# Antibody design against the Salmonella chaperone SigE

SigE is a chaperone protein from Salmonella typhimurium. The site considered here combines an apolar strand segment, parts of two helices and neighboring loops, with several acidic side chains among them.

Target sequence: MESLLNRLYDALGLDAPEDEPLLIIDDGIQVYFNESDHTLEMCCPFMPLPDDILTLQHFLRLNYTSAVTIGADADNTALVALYRLPQTSTEEEALTGFELFISNVKQLKEHYA

Starting antibody Fv: VH: QVQLVQSGAEVKKPGASVKVSCKASGYTFRYSYIHWVRQAPGQGLEWVGWIDAYDGETFYAQKFRGRVTMTRDTSISTAYMELSRLRSDDTAVYYCARENYYYPPGHRRMGPWGRGTLVTVSS VL: QAVLTQPPSVSGAPGQRVTISCTGSSSNIGAGQGVHWYQQLPGTAPKLLIYEDDQRPSGVPDRFSGSKSGTSASLAITGLQAEDEADYYCQSYDSSLKAWVFGGGTQLTVL

A model of the two together, with the target as the first chain:
Amino acid sequence: MESLLNRLYDALGLDAPEDEPLLIIDDGIQVYFNESDHTLEMCCPFMPLPDDILTLQHFLRLNYTSAVTIGADADNTALVALYRLPQTSTEEEALTGFELFISNVKQLKEHYA
Amino acid sequence: QVQLVQSGAEVKKPGASVKVSCKASGYTFRYSYIHWVRQAPGQGLEWVGWIDAYDGETFYAQKFRGRVTMTRDTSISTAYMELSRLRSDDTAVYYCARENYYYPPGHRRMGPWGRGTLVTVSS
Amino acid sequence: QAVLTQPPSVSGAPGQRVTISCTGSSSNIGAGQGVHWYQQLPGTAPKLLIYEDDQRPSGVPDRFSGSKSGTSASLAITGLQAEDEADYYCQSYDSSLKAWVFGGGTQLTVL
Repeated sequence: MESLLNRLYDALGLDAPEDEPLLIIDDGIQVYFNESDHTLEMCCPFMPLPDDILTLQHFLRLNYTSAVTIGADADNTALVALYRLPQTSTEEEALTGFELFISNVKQLKEHYA
Repeated sequence: QVQLVQSGAEVKKPGASVKVSCKASGYTFRYSYIHWVRQAPGQGLEWVGWIDAYDGETFYAQKFRGRVTMTRDTSISTAYMELSRLRSDDTAVYYCARENYYYPPGHRRMGPWGRGTLVTVSS
Repeated sequence: QAVLTQPPSVSGAPGQRVTISCTGSSSNIGAGQGVHWYQQLPGTAPKLLIYEDDQRPSGVPDRFSGSKSGTSASLAITGLQAEDEADYYCQSYDSSLKAWVFGGGTQLTVL
């Protein structure tokens, strides 16, 4: 069975994903995809990682209500938005999740970057 | 297999209108632009405009503004181009072509194309 | 008049190499806009041959290649074959016109 990422790409009418898959959404938004056995993950860095505690606490609290997860990248250089779907998701769920992710990233960049 | 299937050939008199259809399959139609390109006999390719399949926004080449209307019906994955007040120099093959909303770096392009619809305008 | 300039015709013998030029301006190719190439056999729709200057879609042989420099682009065909006899069009986006623009086409004859 094809992975969820391959099904998403097929639904968008794209050729198969390359290693380290990336799609361009507007000039400043790039969505990276990571797959595991159980999960498709969408990731977008949206601003430099703040170094003050009050700002970091704000983003931690924002996770309480946000539709996407806000975290730090592994190198502590950026705040990233994350969204994860089970590999068992339907094609429509992947399309809807991708659209939701893009919308939330645009909103985050508009408010904070 | 992304595919665009166009309506059949049309013969029209000057002053009439024509509406050409373009049915898409093999991908999610709403996440694309549909472009229209025409080619008069013995001539090159001429871009007419595009329609955004998601919200129906259009953009027309200046030469066609006021005479062309592009629409779509997302429930049947179909785009339409209507050209009014036809004249003999509108005789051409009219092609539709897809452009994706989203693309990997270095992959932005038109394609695939429909097979074309011949519109003949003669008195 | 076509916005992008191509020679009206080129010719070559089987097995040889030919090139087709495409000259634009600072508002299209010179602004860094991608150049796409199409092959059109008589009575058929254009087929995408090269996109974004030098990329080949799946199914296009590697004897077709593209390049871009400054305000110009070039399509090269090596190992010329009889079935390459067709019309070839370049395409780019023009920011001044806010429109996709095509070259006038080049008729390739295989002698």

Binder residues carry the prefix H: (heavy chain) or L: (light chain), and residues without a prefix belong to SigE. Numbering is sequential along each chain and follows no antibody scheme. All structures and binding changes are computational predictions, unconfirmed by measurement.

Each variant is made from the best design so far, called the template. The first template is the starting Fv, which cannot be placed reliably on SigE.

## 1. H:tyrosine 102 to methionine

Changing H:tyrosine 102 to methionine is expected to leave affinity for SigE as poor as before. This CDR-H3 substitution trades an aromatic ring for a flexible apolar chain, but neither design docks convincingly, so there are no dependable contacts to compare. The template is unchanged.

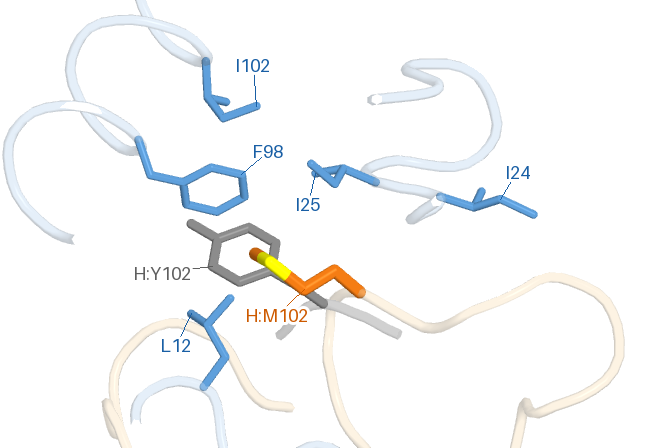
H:tyrosine 102 to methionine, with the old side chain in gray, the new one in orange, and SigE Leu12, Ile24, Ile25, Phe98 and Ile102 in blue. These views use one predicted model apiece and draw its polar contacts as dashes; some don't hold up in repeat predictions, and the text doesn't count them.

## 2. H:tyrosine 102 to valine, H:proline 104 to arginine, L:glutamine 33 to glutamate

For predicted binding, combining H:tyrosine 102 to valine, H:proline 104 to arginine and L:glutamine 33 to glutamate is neutral. With these changes in CDR-H3 and CDR-L1, the Fv still lacks a well-defined position on SigE, which says little about any single substitution. The starting design remains the template.

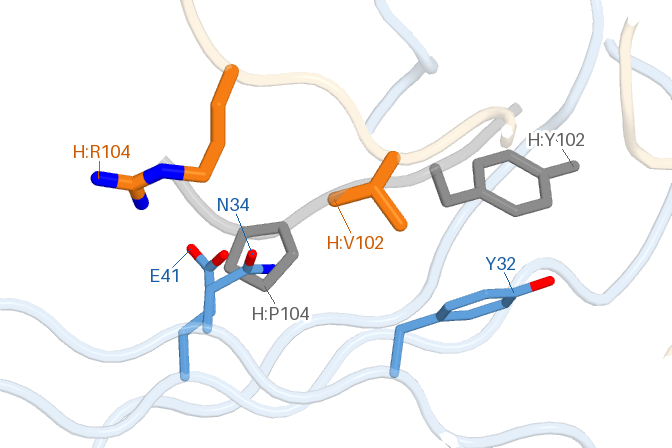
H:tyrosine 102 to valine and H:proline 104 to arginine, with the old binder overlaid on the new pose beside SigE Tyr32, Asn34 and Glu41.

## 3. H:tyrosine 31 to phenylalanine, H:tyrosine 101 to lysine, L:glutamine 33 to glutamate

Modeled here are H:tyrosine 31 to phenylalanine, H:tyrosine 101 to lysine and L:glutamine 33 to glutamate, and together they appear to enhance binding. The Fv now takes up a credible pose. In CDR-H1, H:Phe31 rests against the helical residues Leu12, Leu95 and Glu99. In CDR-H3, H:Lys101 grazes Ile24, Ile25 and Asp26, while L:Glu33 makes no lasting contact.

A ring without a hydroxyl may suit the leucines, and a lysine may suit the neighborhood of Asp26, but the gain cannot be assigned to one substitution. All three enter the template.

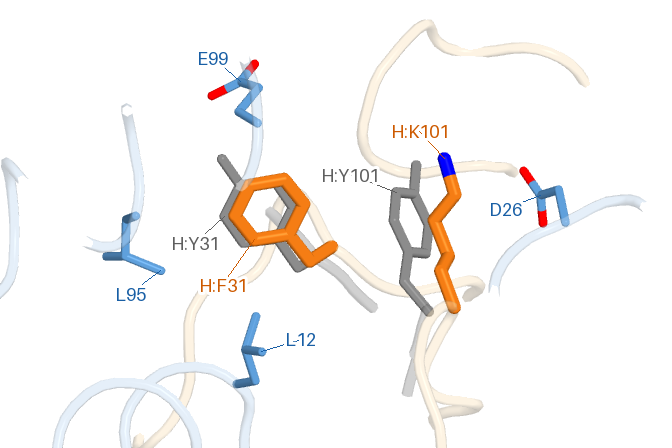
H:tyrosine 31 to phenylalanine and H:tyrosine 101 to lysine, with SigE Leu12, Asp26, Leu95 and Glu99.

## 4. H:tyrosine 102 to valine

In the prediction, H:tyrosine 102 to valine seems to help binding greatly. The tyrosine lies against Ile25 and Phe98. Valine keeps both partners and adds Leu23, and H:Phe31 now reaches Phe98 as well.

A compact, branched side chain probably fits this apolar patch better, letting CDR-H1 and CDR-H3 settle around Phe98. The same substitution brings no visible benefit in variant 2, so its value seems to depend on the surrounding sequence. H:Val102 is carried forward.

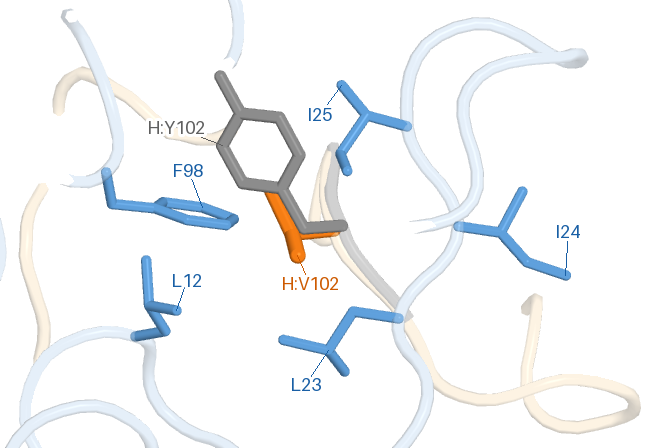
H:tyrosine 102 to valine, with SigE Leu12, Leu23, Ile24, Ile25 and Phe98.

## 5. H:tyrosine 54 to glutamate

The H:tyrosine 54 to glutamate variant, set against the template, is predicted to be a much weaker binder. The CDR-H2 tyrosine forms a hydrogen bond with Glu99, whereas the glutamate variant has no reliable placement at all. A likely cause is repulsion, since a negative charge replaces a hydrogen bond donor facing a target carboxylate. The substitution is dropped.

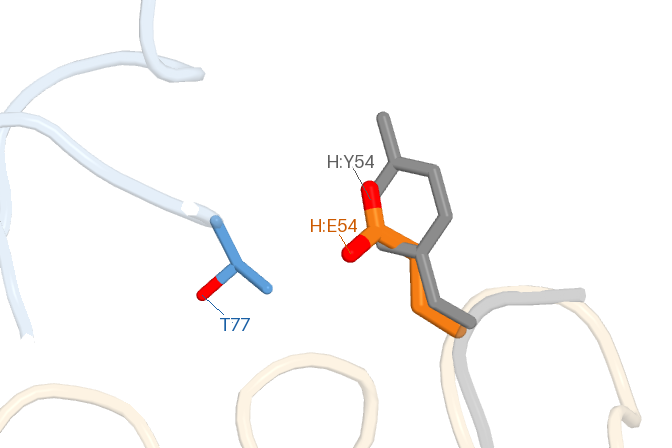
H:tyrosine 54 to glutamate, with the old binder overlaid on the new pose beside SigE Thr77.

## 6. H:valine 102 to isoleucine

Changing H:valine 102 to isoleucine is expected to leave affinity about the same. Both residues contact Leu23 and Phe98, but isoleucine reaches Leu12 in place of Ile25, and H:Phe31 loses its contact with Phe98. The patch seems to absorb the extra carbon by redistributing contacts, with no net gain. The template keeps valine.

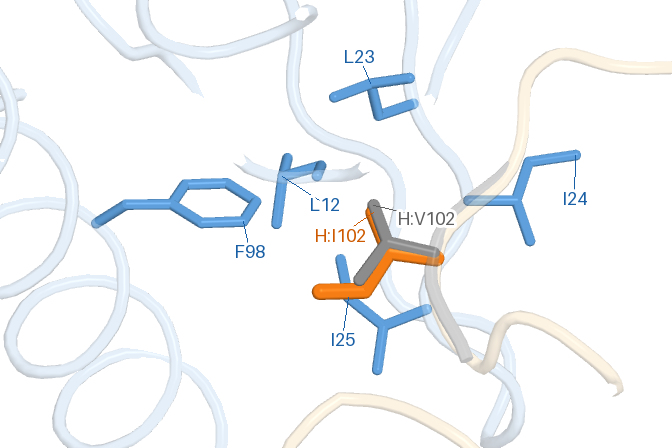
H:valine 102 to isoleucine, with SigE Leu12, Leu23, Ile24, Ile25 and Phe98.

## 7. H:proline 104 to alanine

For predicted binding, H:proline 104 to alanine is slightly beneficial. The CDR-H3 proline sits against Leu23, while alanine only brushes Leu22 and Leu23, so the contacts do not explain the gain. Removing the proline ring may give the backbone some freedom to adjust along the target strand. H:Ala104 joins the template.

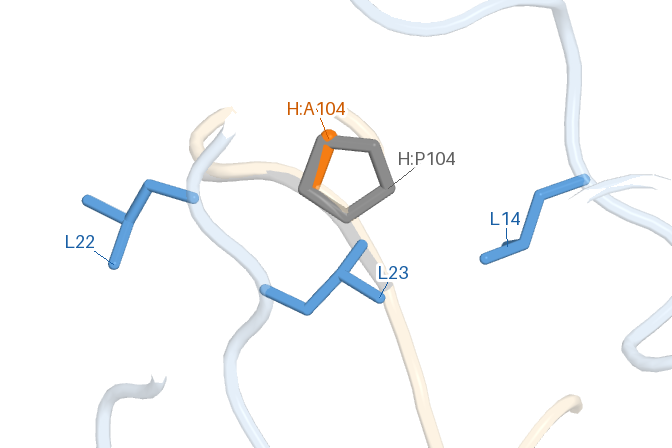
H:proline 104 to alanine, with SigE Leu14, Leu22 and Leu23.

## 8. H:asparagine 100 to isoleucine

What is modeled in this case is H:asparagine 100 to isoleucine, and it appears to impair binding severely. The asparagine ties CDR-H3 to the backbone of Leu12 through a hydrogen bond, and with isoleucine the Fv no longer docks convincingly. An apolar side chain cannot make that bond, and its branched shape may also crowd the target backbone or distort the loop. Asparagine stays.

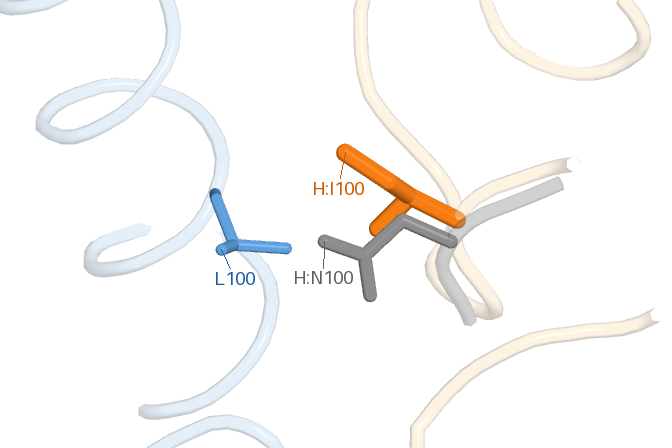
H:asparagine 100 to isoleucine, with the old binder overlaid on the new pose beside SigE Leu100.

## 9. H:tyrosine 54 to lysine

As computed, H:tyrosine 54 to lysine seems to help binding. The tyrosine's hydrogen bond to Glu99 gives way to a salt bridge, and the design improves even though a salt bridge between H:Lys101 and Asp26 is lost.

Together with variant 5, this suggests that the position responds to the charge of Glu99: a positive side chain does best, a neutral donor is intermediate, and a negative one does worst. H:Lys54 is carried forward.

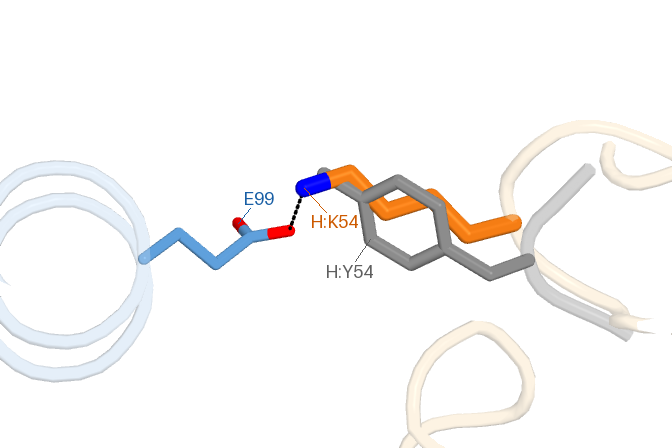
H:tyrosine 54 to lysine, with SigE Glu99.

## 10. H:arginine 109 to lysine

The H:arginine 109 to lysine variant is predicted to bind about as well as the template. The CDR-H3 arginine only skims Asp15, and lysine has no consistent partner. Elsewhere, H:His107 gains a hydrogen bond to Glu18, H:Glu99 comes close to the like-charged Asp26, and H:Asn100 loses its bond to the Leu12 backbone. These shifts may roughly cancel. The template keeps arginine.

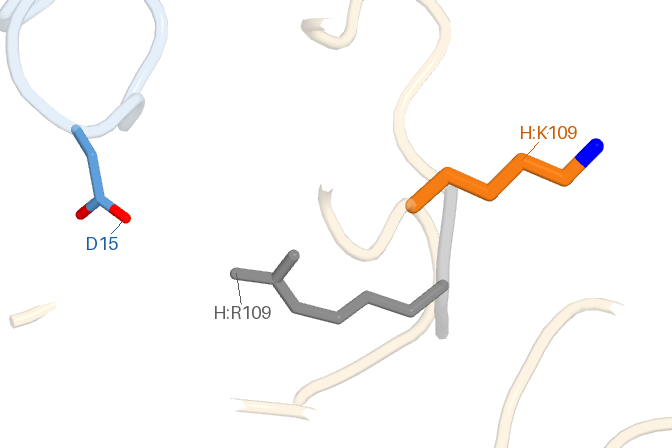
H:arginine 109 to lysine, with SigE Asp15.

## 11. H:valine 102 to tyrosine, H:tyrosine 103 to phenylalanine, H:proline 105 to tyrosine

Together, H:valine 102 to tyrosine, H:tyrosine 103 to phenylalanine and H:proline 105 to tyrosine are expected to lower affinity sharply. In the template, this part of CDR-H3 follows the target strand. H:Val102 meets Leu23 and Phe98, H:Tyr103 lies against Ile24 and shares a backbone hydrogen bond with it, and H:Pro105 covers Leu22 and Ile24.

The variant has no dependable pose. Reversing the substitution from variant 4 plausibly contributes, although the three effects cannot be separated here. None is kept.

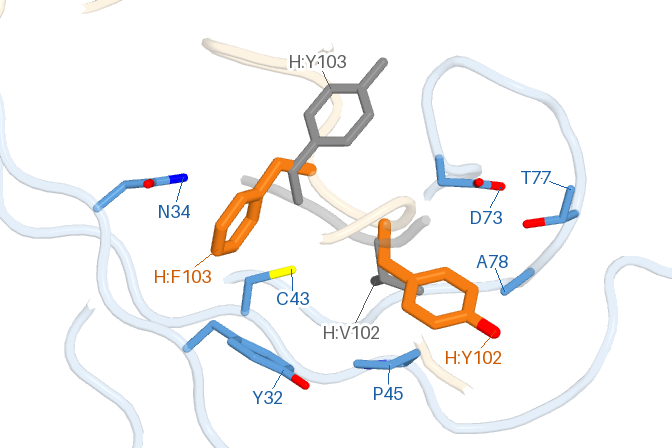
H:valine 102 to tyrosine and H:tyrosine 103 to phenylalanine, with the old binder overlaid on the new pose near SigE Tyr32, Asn34, Cys43, Pro45 and Asp73.

## 12. H:arginine 109 to asparagine

For predicted binding, H:arginine 109 to asparagine is strongly detrimental. A marginal contact with Asp15 is replaced by marginal contacts with Gly13 and Leu14, which hardly accounts for so large a loss. Since lysine is tolerated here and asparagine is not, positive charge may matter, either through attraction to the acidic site or by supporting the loop's shape. The template is unchanged.

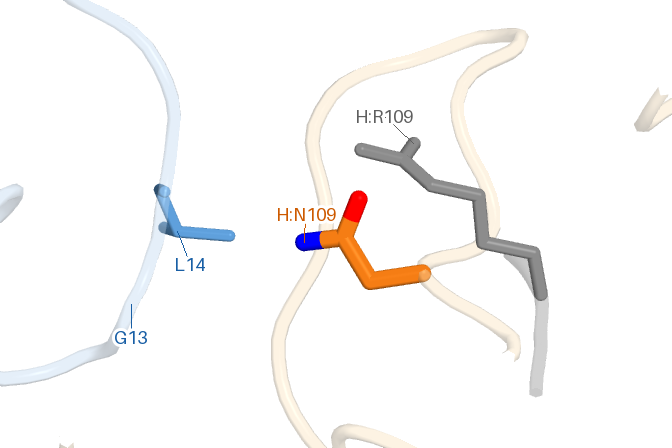
H:arginine 109 to asparagine, with the old binder overlaid on the new pose beside SigE Gly13 and Leu14.

## 13. H:proline 105 to phenylalanine

The substitution modeled here is H:proline 105 to phenylalanine, and it appears to impair binding. Proline nestles against Leu22 and Ile24, whereas phenylalanine, though larger and more hydrophobic, makes no persistent contact with SigE. The compact ring and constrained backbone of proline probably hold this part of CDR-H3 against the strand. Proline is retained.

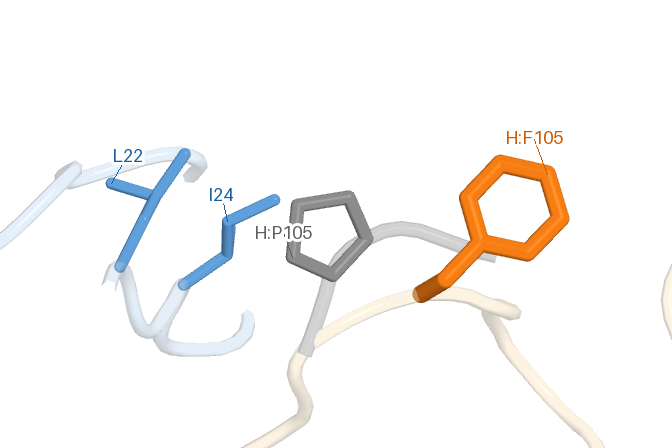
H:proline 105 to phenylalanine, with SigE Leu22 and Ile24.

## 14. L:glycine 34 to alanine

In the prediction, L:glycine 34 to alanine seems to hurt binding. Neither residue at this CDR-L1 position engages SigE consistently, but the hydrogen bond from H:Asn100 to the Leu12 backbone disappears. The added methyl group may disturb CDR-H3 indirectly. Variant 10 loses the same bond at no net cost, so that loss may be only part of the explanation. Glycine stays.

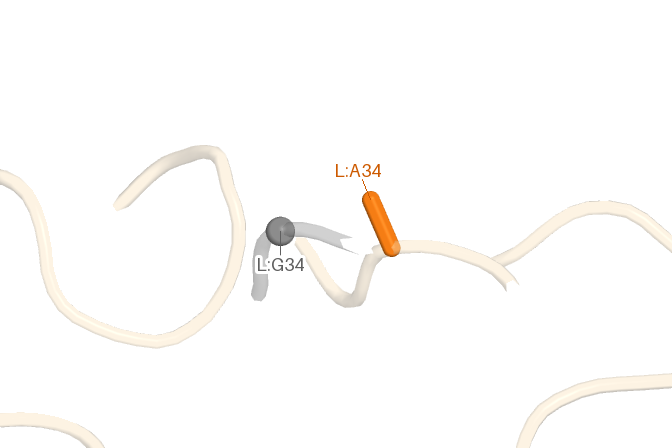
L:glycine 34 to alanine, with no SigE residue near enough to be drawn.

## 15. H:alanine 104 to arginine

The H:alanine 104 to arginine variant, set against the template, is predicted to be a roughly equivalent binder. Alanine makes only glancing contact with Leu22 and Leu23, while arginine forms salt bridges with Asp15 and Glu18 and a hydrogen bond to the Ala16 backbone. The cost of ordering and desolvating a long, charged side chain may offset these interactions. The template keeps alanine.

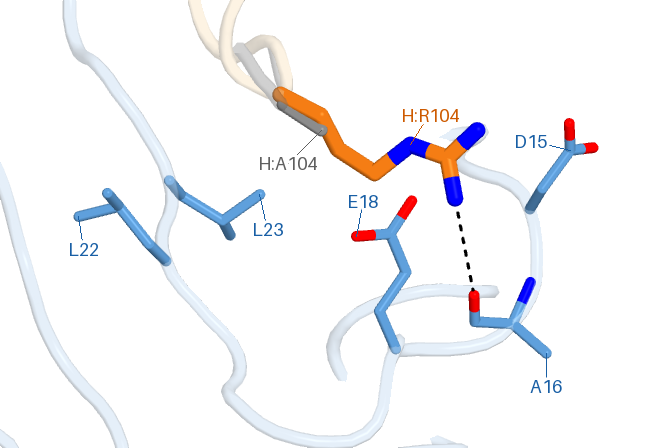
H:alanine 104 to arginine, with SigE Asp15, Ala16, Glu18, Leu22 and Leu23.

## 16. H:tyrosine 33 to lysine, H:arginine 98 to tyrosine, H:alanine 104 to tryptophan

Combining H:tyrosine 33 to lysine, H:arginine 98 to tyrosine and H:alanine 104 to tryptophan is expected to lower affinity greatly. In the template, H:Tyr33 of CDR-H1 rests against Asp26 and hydrogen bonds to it. H:Arg98 lightly contacts Leu12 and Gly13, as H:Ala104 does Leu22 and Leu23.

The variant cannot be placed with confidence. Loss of the tyrosine contact, a changed base of CDR-H3 and the bulk of tryptophan could each contribute. None is carried forward.

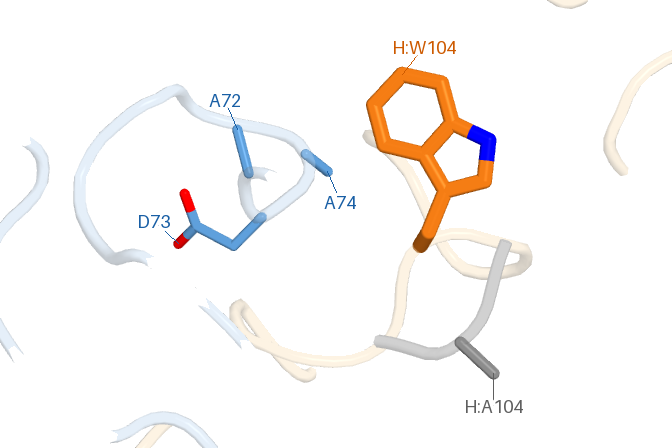
H:alanine 104 to tryptophan, with the old binder overlaid on the new pose beside SigE Ala72, Asp73 and Ala74.

## The resulting design

The best design overall is variant 9: VH: QVQLVQSGAEVKKPGASVKVSCKASGYTFRFSYIHWVRQAPGQGLEWVGWIDAKDGETFYAQKFRGRVTMTRDTSISTAYMELSRLRSDDTAVYYCARENKVYAPGHRRMGPWGRGTLVTVSS VL: QAVLTQPPSVSGAPGQRVTISCTGSSSNIGAGEGVHWYQQLPGTAPKLLIYEDDQRPSGVPDRFSGSKSGTSASLAITGLQAEDEADYYCQSYDSSLKAWVFGGGTQLTVL

It differs from the start by carrying H:Phe31, H:Lys54, H:Lys101, H:Val102, H:Ala104 and L:Glu33. It is predicted to bind far better than the starting Fv, and its interface is modeled with moderate confidence.

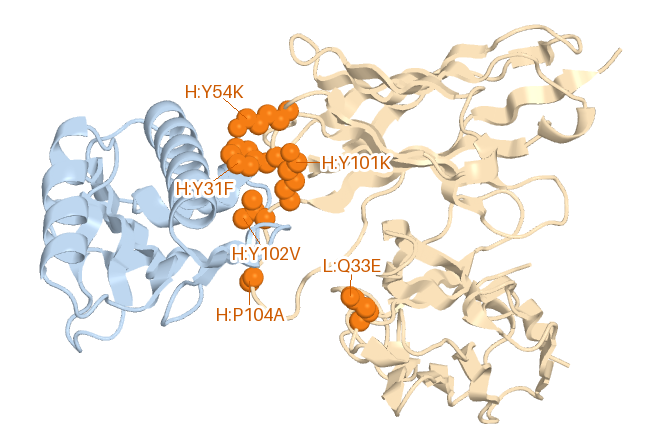
The whole final complex, with SigE in pale blue, the binder in pale orange, and side chains that differ from the start as orange spheres.

## What SigE wants from a binder

The predictions favor a heavy-chain interface with an apolar center. H:Phe31 covers Leu12, Leu95, Phe98 and Glu99, though its individual benefit is not isolated. At H:102, valine or isoleucine fits against Leu23 and Phe98. Along the target strand, H:Lys101 and H:Tyr103 make backbone hydrogen bonds with Asp26 and Ile24 respectively, and a compact proline at H:105 covers Leu22 and Ile24. Position H:104 slightly prefers alanine to proline and accepts arginine about equally well.

Around this center, the models favor positive charge and hydrogen bonding. H:Lys54 and H:Arg30 pair with Glu99, and H:109 does best with arginine or lysine despite little direct contact. H:Tyr33 bonds to Asp26, while H:Thr28 and H:Asn100 bond to the backbone at Ala11 and Leu12.

The predictions argue against an acidic residue at H:54, large aromatic rings at H:102 or H:105, a branched apolar residue at H:100, loss of the charge at H:109, and even a small side chain in place of L:Gly34.